The target is an HD-GYP domain-containing protein from the gut bacterium Agathobacter rectalis, and the sequence used here may cover just one domain of it. Its binding site is a stretch of helical surface with neighbouring loops, where hydrophobic side chains lie among charged ones.

Target sequence: MPLIESLGIESVIVEDPYENYESPNSIVDPAIFDKYVEKVRRLMESHIYHDGKSLKEFEIIANDIVHDINDMPYDVIVDIKESNSDLYEHTVMVTLLSVLVARKLKLDEKRKYNIAVGCLLHDIGLRFIVTRYKNRDFSNANPAELFEYKKHTILGYSALDEESWIAPISMKMVLSHHENMAGTGFPMKQKNKELECRIIQACDAFDSLISGMECKRICVQEAINQIKENNGKLMLHNRLNLMLDKNISILQVI

The binder was a nanobody (VHH), with this starting sequence: EVQLVESGGGLVQPGGSLRLSCAASGFVFSFYEMSWVRQAPGKGLEWIGRIDFDGSTNYNPSLKSLVTISRDNSKNTLYLQMNSLRAEDTATYYCARVSVVTNTPRYWGQGTTVTVSS

A model of the two together, with the target as the first chain:
Amino acid sequence: MPLIESLGIESVIVEDPYENYESPNSIVDPAIFDKYVEKVRRLMESHIYHDGKSLKEFEIIANDIVHDINDMPYDVIVDIKESNSDLYEHTVMVTLLSVLVARKLKLDEKRKYNIAVGCLLHDIGLRFIVTRYKNRDFSNANPAELFEYKKHTILGYSALDEESWIAPISMKMVLSHHENMAGTGFPMKQKNKELECRIIQACDAFDSLISGMECKRICVQEAINQIKENNGKLMLHNRLNLMLDKNISILQVI
Amino acid sequence: EVQLVESGGGLVQPGGSLRLSCAASGFVFSFYEMSWVRQAPGKGLEWIGRIDFDGSTNYNPSLKSLVTISRDNSKNTLYLQMNSLRAEDTATYYCARVSVVTNTPRYWGQGTTVTVSS
């Protein structure tokens, strides 16, 4: 019996009668995804509107996500779809994808946890910029708007500085998630050596493309092609790029 | 640990000028908005102004013509230039690091005292 058939790949077939409910991701059960999104939304908004109420409850969310990803069959195939994600759906999707990549790269439990924390918090700085926040397509942005948007990495880092429970590598992920291996990103134009930074850079770019966060939305196959095409320019580690391709491609087995 | 140390205070004659410095350590200075606040004897705190990490400034309108805030990120130092000083500018002057979350000063220096007197 083929493993693919035993995994119920039928759920990735659009003919499933229970797909009346539109979901922005196919990594976890839609009800579980929605629960994570609501938890993230409530905690982020409580932090912002209630004088910096601690974000420490993200430890629970991060641990829960790592456990959910660890419980998946190792050779599972996921079918990633385009979405109309808002910021919090994007945040949860980036986290799920990044932890899955980390598992496929055989990173230990502490590193997967630190990746989850960095991903959950990576866009917190967007809440502190003056430009409009949600689902922004920057193709029409003037230089001042783009400069203001680019502040969110530093603002996110600075907002989290008082959270002593956050590991240094998770803080670096927040600061660096828009950097690249060509040294042309922001805010520092650095080439980060840490796998954690490279994972979020790739996964954030991928989900932004398929959800239309900060850019015009494109289909999944086109997003995969752009990530492959930009690999040399972004200078992602070849092993990481290969793992992302296999994990986010439609119906592939390693 | 966040540390802010003001200096440059002292006695100055009316009409004079003075430049205060704030040495910052224990954090990445260039990532943070900084502020100056003063407190005259027996009075409450009075906000002077702030400077963002990109160098843009915002001032208390009543003090705008008298003060200039600047920063040197390579030296981890914040500056306050004051001109045309009057007796009413006698105060203890504090630099502060602004919290991104609350948009208010969170970490303060010990202050430096300026006395404007003949």

Residues are numbered sequentially along each chain, not by an antibody scheme. Every structure and binding outcome here was predicted by computer rather than measured.

At the start, all three of the nanobody's binding loops met the target. CDR1 lay against the region around target I154 and S158, CDR2 sat by target F147 and K151, and CDR3 reached from target F128 to the acidic pair D161 and E162. Each design was made by editing the current lead, initially this starting nanobody.

## Design 1: V101R + R106D

Both edits fell in CDR3, where V101 rested against target H47 and A159, and R106 formed a salt bridge with target E162. The result was a far poorer predicted binder and was dropped.

No reliable bound arrangement emerged. An aspartate facing E162 would turn attraction into repulsion, which is a plausible cause, but this design alone could not separate the two edits.

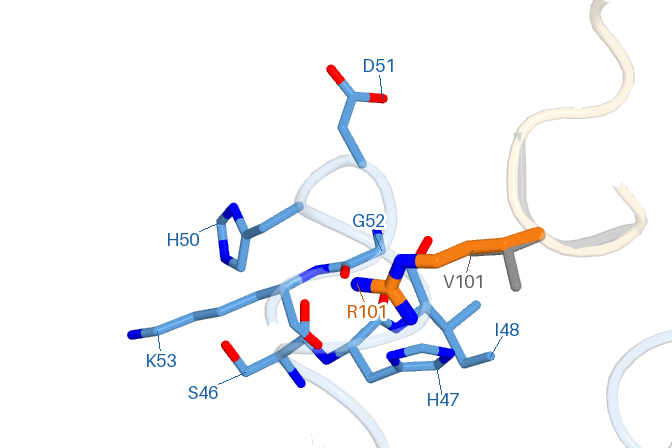
V101R overlaid on the earlier design's pose near target H47, I48, H50 and K53, with the old side chain gray, the new one orange and target residues blue. In every panel, a dashed line is a polar contact in that particular model; only those that persist from model to model count as bonds in the text.

## Design 2: T102V

T102 in CDR3 had no steady contact with the target, and valine replaced its hydroxyl with a methyl group. The predicted effect was strongly negative, so threonine stayed.

The complex could no longer be modelled with confidence, and the starting contacts do not explain why. Target D51 lay nearby and may favor a polar neighbour.

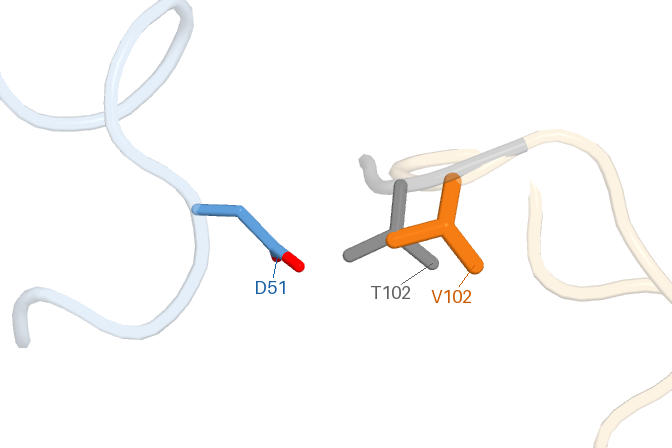
T102V beside target D51.

## Design 3: R97I + Y107V

In CDR3, R97 made a salt bridge with target D161, while Y107 leaned on target E162 and hydrogen-bonded to it. With both replaced, the nanobody was expected to be a much weaker binder, and the current lead stood.

It found no convincing position on the target. Isoleucine and valine offer a carboxylate neither charge nor hydrogen bonds, which probably mattered, though either edit could have done most of the harm.

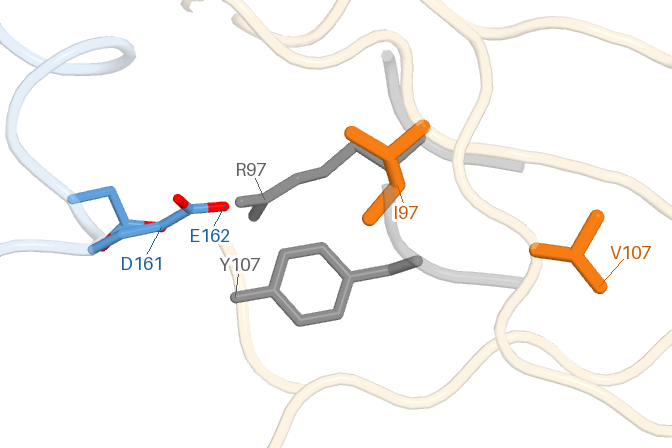
R97I + Y107V overlaid on the earlier design's pose, with target D161 and E162.

## Design 4: D54S

D54 in CDR2 touched target F147 and paired with the positive charge of target K151. Changing it to serine was predicted to be harmless, but brought no gain and was not kept.

Serine still touched F147, while the salt bridge disappeared. That bridge seemed dispensable, perhaps because the nanobody's D52 also paired with K151.

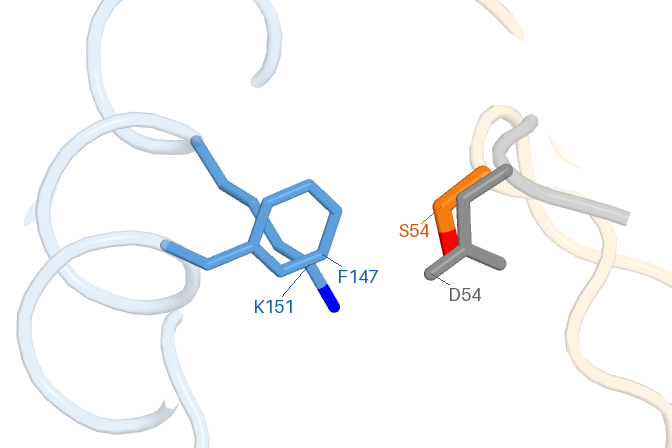
D54S with target F147 and K151.

## Design 5: V100Y

V100 in CDR3 nestled among target F128, L155, S158 and A159. The tyrosine version was predicted to bind far more weakly and was discarded.

There was no trustworthy pose to inspect. Most likely, a largely hydrophobic hollow that suited a compact valine had too little room for a phenol ring.

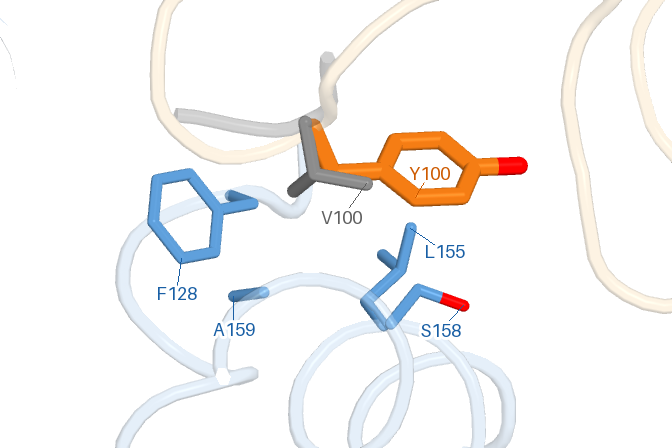
V100Y overlaid on the earlier design's pose, among target F128, L155, S158 and A159.

## Design 6: V98I + V101R

Of these two CDR3 valines, V98 made no lasting target contact, while V101 lay against target H47 and A159. The edited nanobody was a better predicted binder and became the current lead, carrying both edits forward.

I98 also lacked a steady contact. R101 retained the contact with A159, reached target L55, hydrogen-bonded to the backbone of target K53 and formed a salt bridge with target E163. Arginine's reach and charged tip offer the likeliest explanation, although a contribution from I98 cannot be excluded. Its success here also cast suspicion on R106D in design 1.

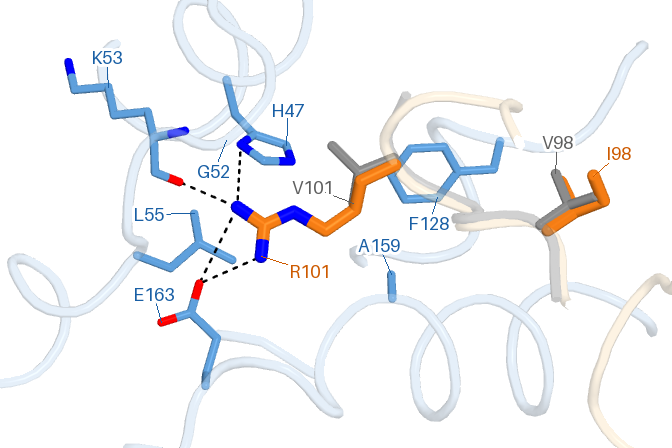
V98I + V101R with target residues including H47, K53, L55, A159 and E163.

## Design 7: Y32H + R97N

These edits changed two partners of target D161. Y32 in CDR1 hydrogen-bonded to it and packed against both it and target S158, while R97 in CDR3 supplied a salt bridge. The pair was predicted to be very harmful and was not adopted.

No dependable complex was found. Both replacements are shorter and neither is reliably positive, so D161 may have been left poorly satisfied. As in design 3, the loss of R97 came with another edit and could not take the blame alone.

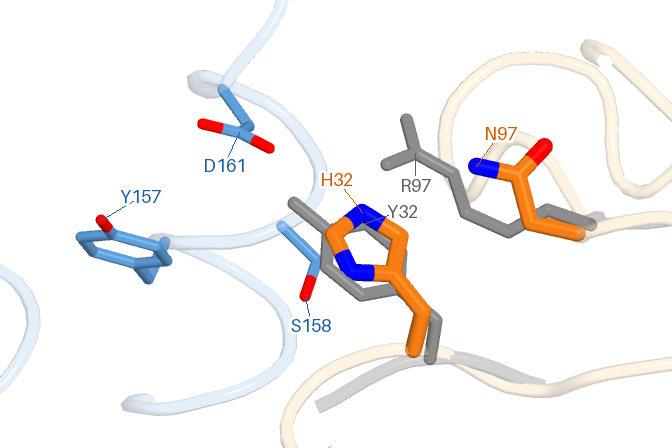
Y32H + R97N near target Y157, S158 and D161.

## Design 8: R106N

R106 in CDR3 lay along target E162 and formed a salt bridge with it. Asparagine left predicted binding about the same, and the current lead kept its arginine.

N106 only grazed E162. In this background the salt bridge appeared expendable, suggesting that the trouble in design 1 went beyond losing it and may have come from the added negative charge.

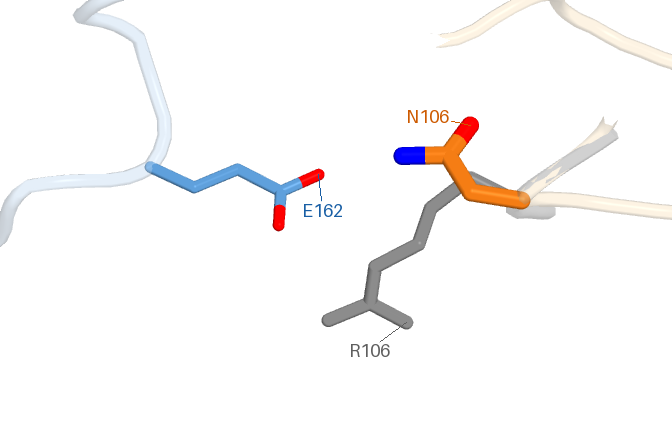
R106N beside target E162.

## Design 9: F31W

F31 in CDR1 sat among target I154, Y157, L175 and M188, with a backbone hydrogen bond to target S158. Tryptophan made the nanobody a much poorer predicted binder, so phenylalanine remained.

The variant could not be placed on the target with any certainty. Tryptophan preserves aromatic character, but its double ring was probably too bulky for this hydrophobic pocket.

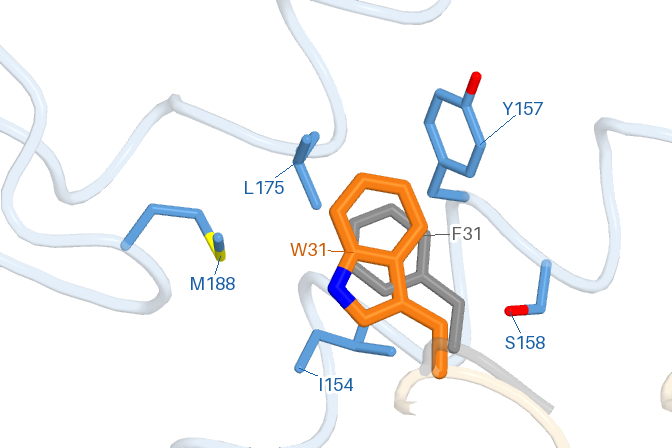
F31W among target I154, Y157, S158, L175 and M188.

## Design 10: F53L

F53 in CDR2 spread across target K151, I154 and L155. With leucine there, the nanobody was predicted to bind more tightly, and it took over as the current lead.

L53 touched only I154, and the nanobody's D54 lost its salt bridge to K151. Over in CDR3, however, R106 gained a salt bridge to target D51. The smaller side chain may have let the nanobody settle toward the target loop carrying D51, trading local contacts for a better fit elsewhere.

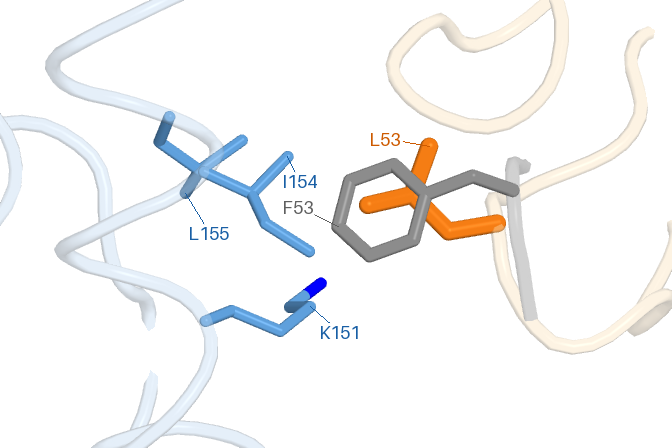
F53L with target K151, I154 and L155.

## Design 11: F31I + R101M

F31 occupied the target pocket lined by I154, Y157, L175 and M188. By now, R101 in CDR3 hydrogen-bonded to the target backbone at H47, I48, H50 and K53, packed against target I48, F128 and A159, and paired with target E163. Replacing both had a large negative predicted effect, and neither edit was kept.

The modelling gave no clear binding mode. Methionine cannot reproduce arginine's polar network, and branched isoleucine may fill the pocket less well than a flat ring. Either loss might have been enough.

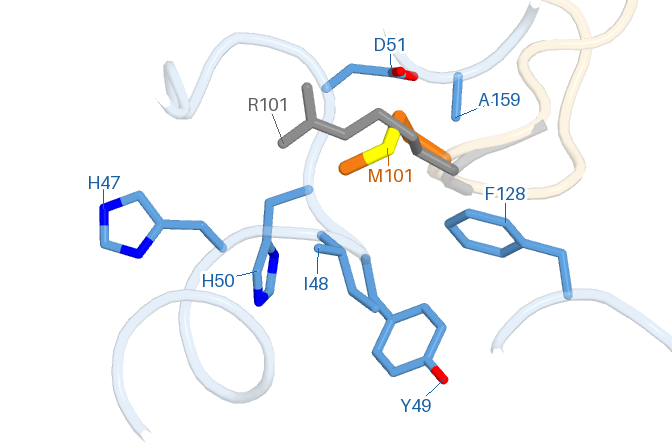
R101M overlaid on the earlier design's pose, near target H47, I48, H50, F128 and A159.

## Design 12: Y32F + R106H

Y32 in CDR1 touched target S158 and hydrogen-bonded to target D161, while R106 in CDR3 bridged target D51 and E162. This design was expected to be a weaker binder and was set aside.

F32 packed against S158 and D161 without the hydrogen bond, and H106 scarcely reached E162. Elsewhere, the nanobody's D54 left target F147, and hydrogen bonds vanished from its S99 to target D51 and from its R101 to the target H47 backbone. The interface seemed to loosen well beyond the edited positions.

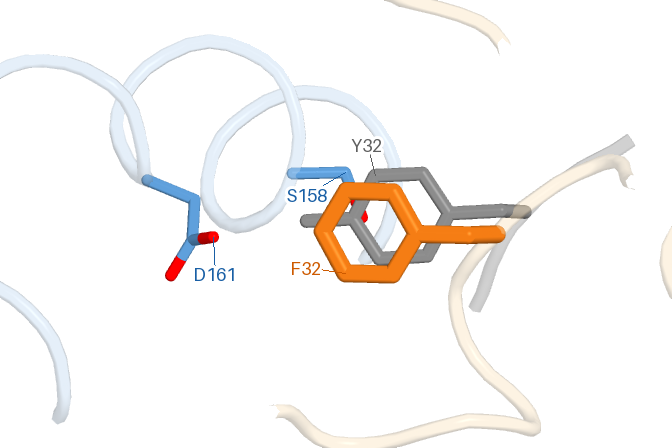
Y32F with target S158 and D161.

## Design 13: L53F + R106H

L53 in CDR2, which touched target I154, reverted to phenylalanine, while histidine replaced R106, the partner of target D51 and E162. The combination was predicted to bind more weakly, leaving the current lead in place.

F53 regained target K151 and L155, and the nanobody's D54 recovered its salt bridge. H106 hydrogen-bonded to E162 but made neither of arginine's salt bridges. The nanobody's S99 also lost its hydrogen bond to D51, and its R101 lost those to the backbone of target H47 and I48. This resembled a reversal of the shift proposed for design 10, though both edits could have contributed.

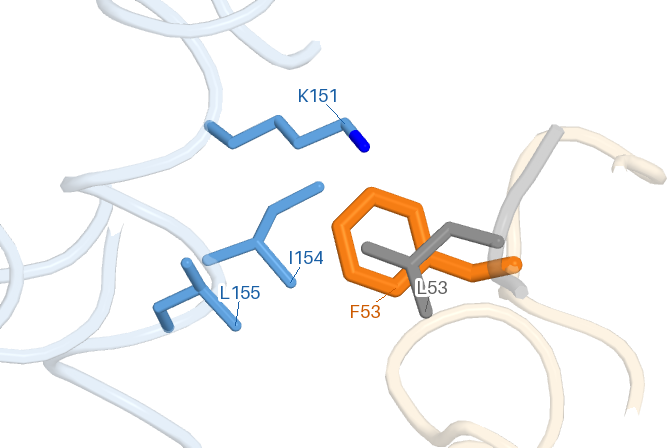
L53F with target K151, I154 and L155.

## Design 14: Y32F

This single CDR1 edit removed the hydroxyl from Y32, which rested on target S158 and hydrogen-bonded to target D161. The predicted effect was roughly neutral, and tyrosine was retained.

The phenylalanine ring packed against both target residues, apparently making the hydrogen bond unnecessary. That pointed toward R106H as the costly edit in design 12.

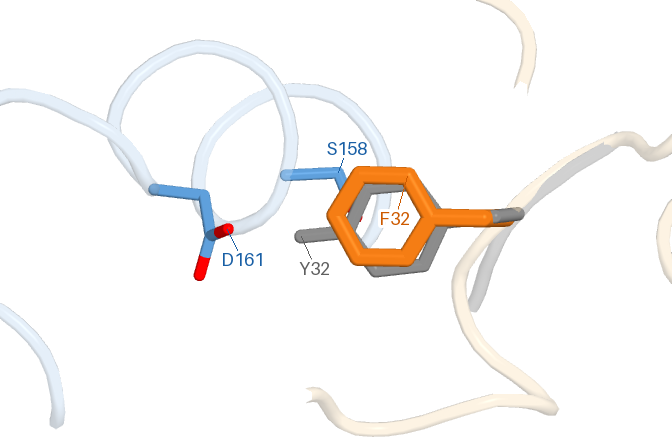
Y32F beside target S158 and D161.

## Design 15: F31Q + Y32N

Polar amides replaced both CDR1 rings: F31 in the pocket around target I154 and L175, and Y32 against target S158 and D161. The nanobody was predicted to bind much more weakly, and the edits were dropped.

No credible bound structure remained. Amides are costly to take out of water and probably could not replace the packing of the rings, although the share due to each edit is unknown.

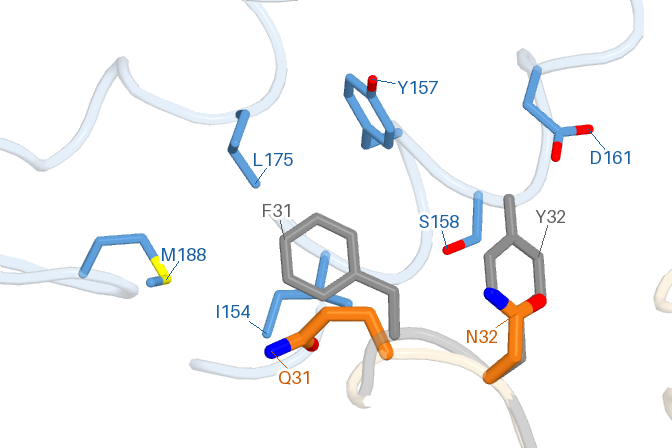
F31Q + Y32N overlaid on the earlier design's pose, with target I154, Y157, S158, D161, L175 and M188.

## Design 16: R106H

Here only R106 changed, the CDR3 residue that lay against target D51 and formed salt bridges with it and target E162. Histidine was predicted to be harmful, so arginine stayed.

Shorter and mostly uncharged at neutral pH, H106 made only glancing contact with either acid. Asparagine had been tolerated in design 8, but that was before R106 gained D51 as a partner. The position may have become more valuable after F53L, though histidine and asparagine were never compared in the same background.

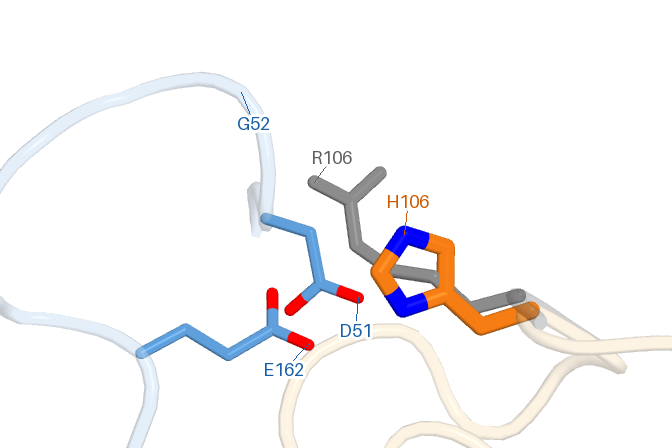
R106H near target D51, G52 and E162.

Across all the designs, the best was design 10, which carried F53L + V98I + V101R. It had a confidently modelled interface and was expected to be a far stronger binder than the starting nanobody.

Final sequence: EVQLVESGGGLVQPGGSLRLSCAASGFVFSFYEMSWVRQAPGKGLEWIGRIDLDGSTNYNPSLKSLVTISRDNSKNTLYLQMNSLRAEDTATYYCARISVRTNTPRYWGQGTTVTVSS

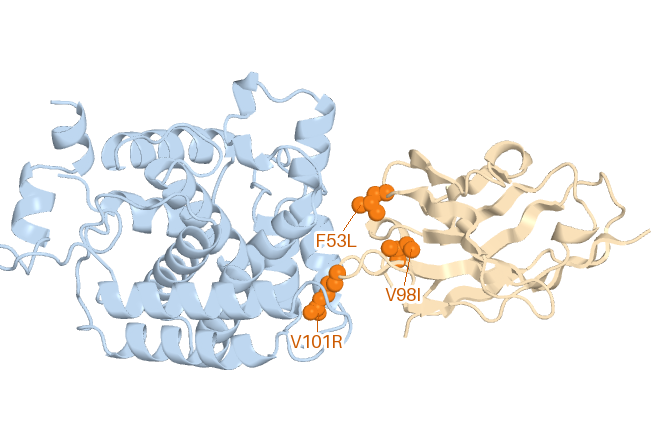
The whole final complex, with the target pale blue, the nanobody pale orange and the side chains changed by F53L + V98I + V101R as orange spheres.

On the target's hydrophobic surface, the predictions favored nonpolar side chains of well-matched size. Nanobody F31 suited the pocket formed by target I154, Y157, L175 and M188, and compact V100 suited the hollow by target F128 and L155. Leucine was preferred to phenylalanine at nanobody position 53, while either tyrosine or phenylalanine served at position 32.

Around the target's acidic residues, the predictions favored long, positive side chains: nanobody R97 against target D161, R101 against target E163 and the backbone between H47 and K53, and R106 between target D51 and E162. Hydroxyl-bearing residues supported them, with nanobody S99 and T102 hydrogen-bonding to D51 in the final model, and Y107 to E162. Nanobody D52 paired with target K151, where a second acid at position 54 appeared optional.

The clearest things to avoid, by these predictions, were larger rings at nanobody positions 31 and 100, valine in place of T102, and histidine at 106. Paired edits also argued, less directly, against an acid at 106, stripping the rings from F31 and Y32, and giving up R97 or R101.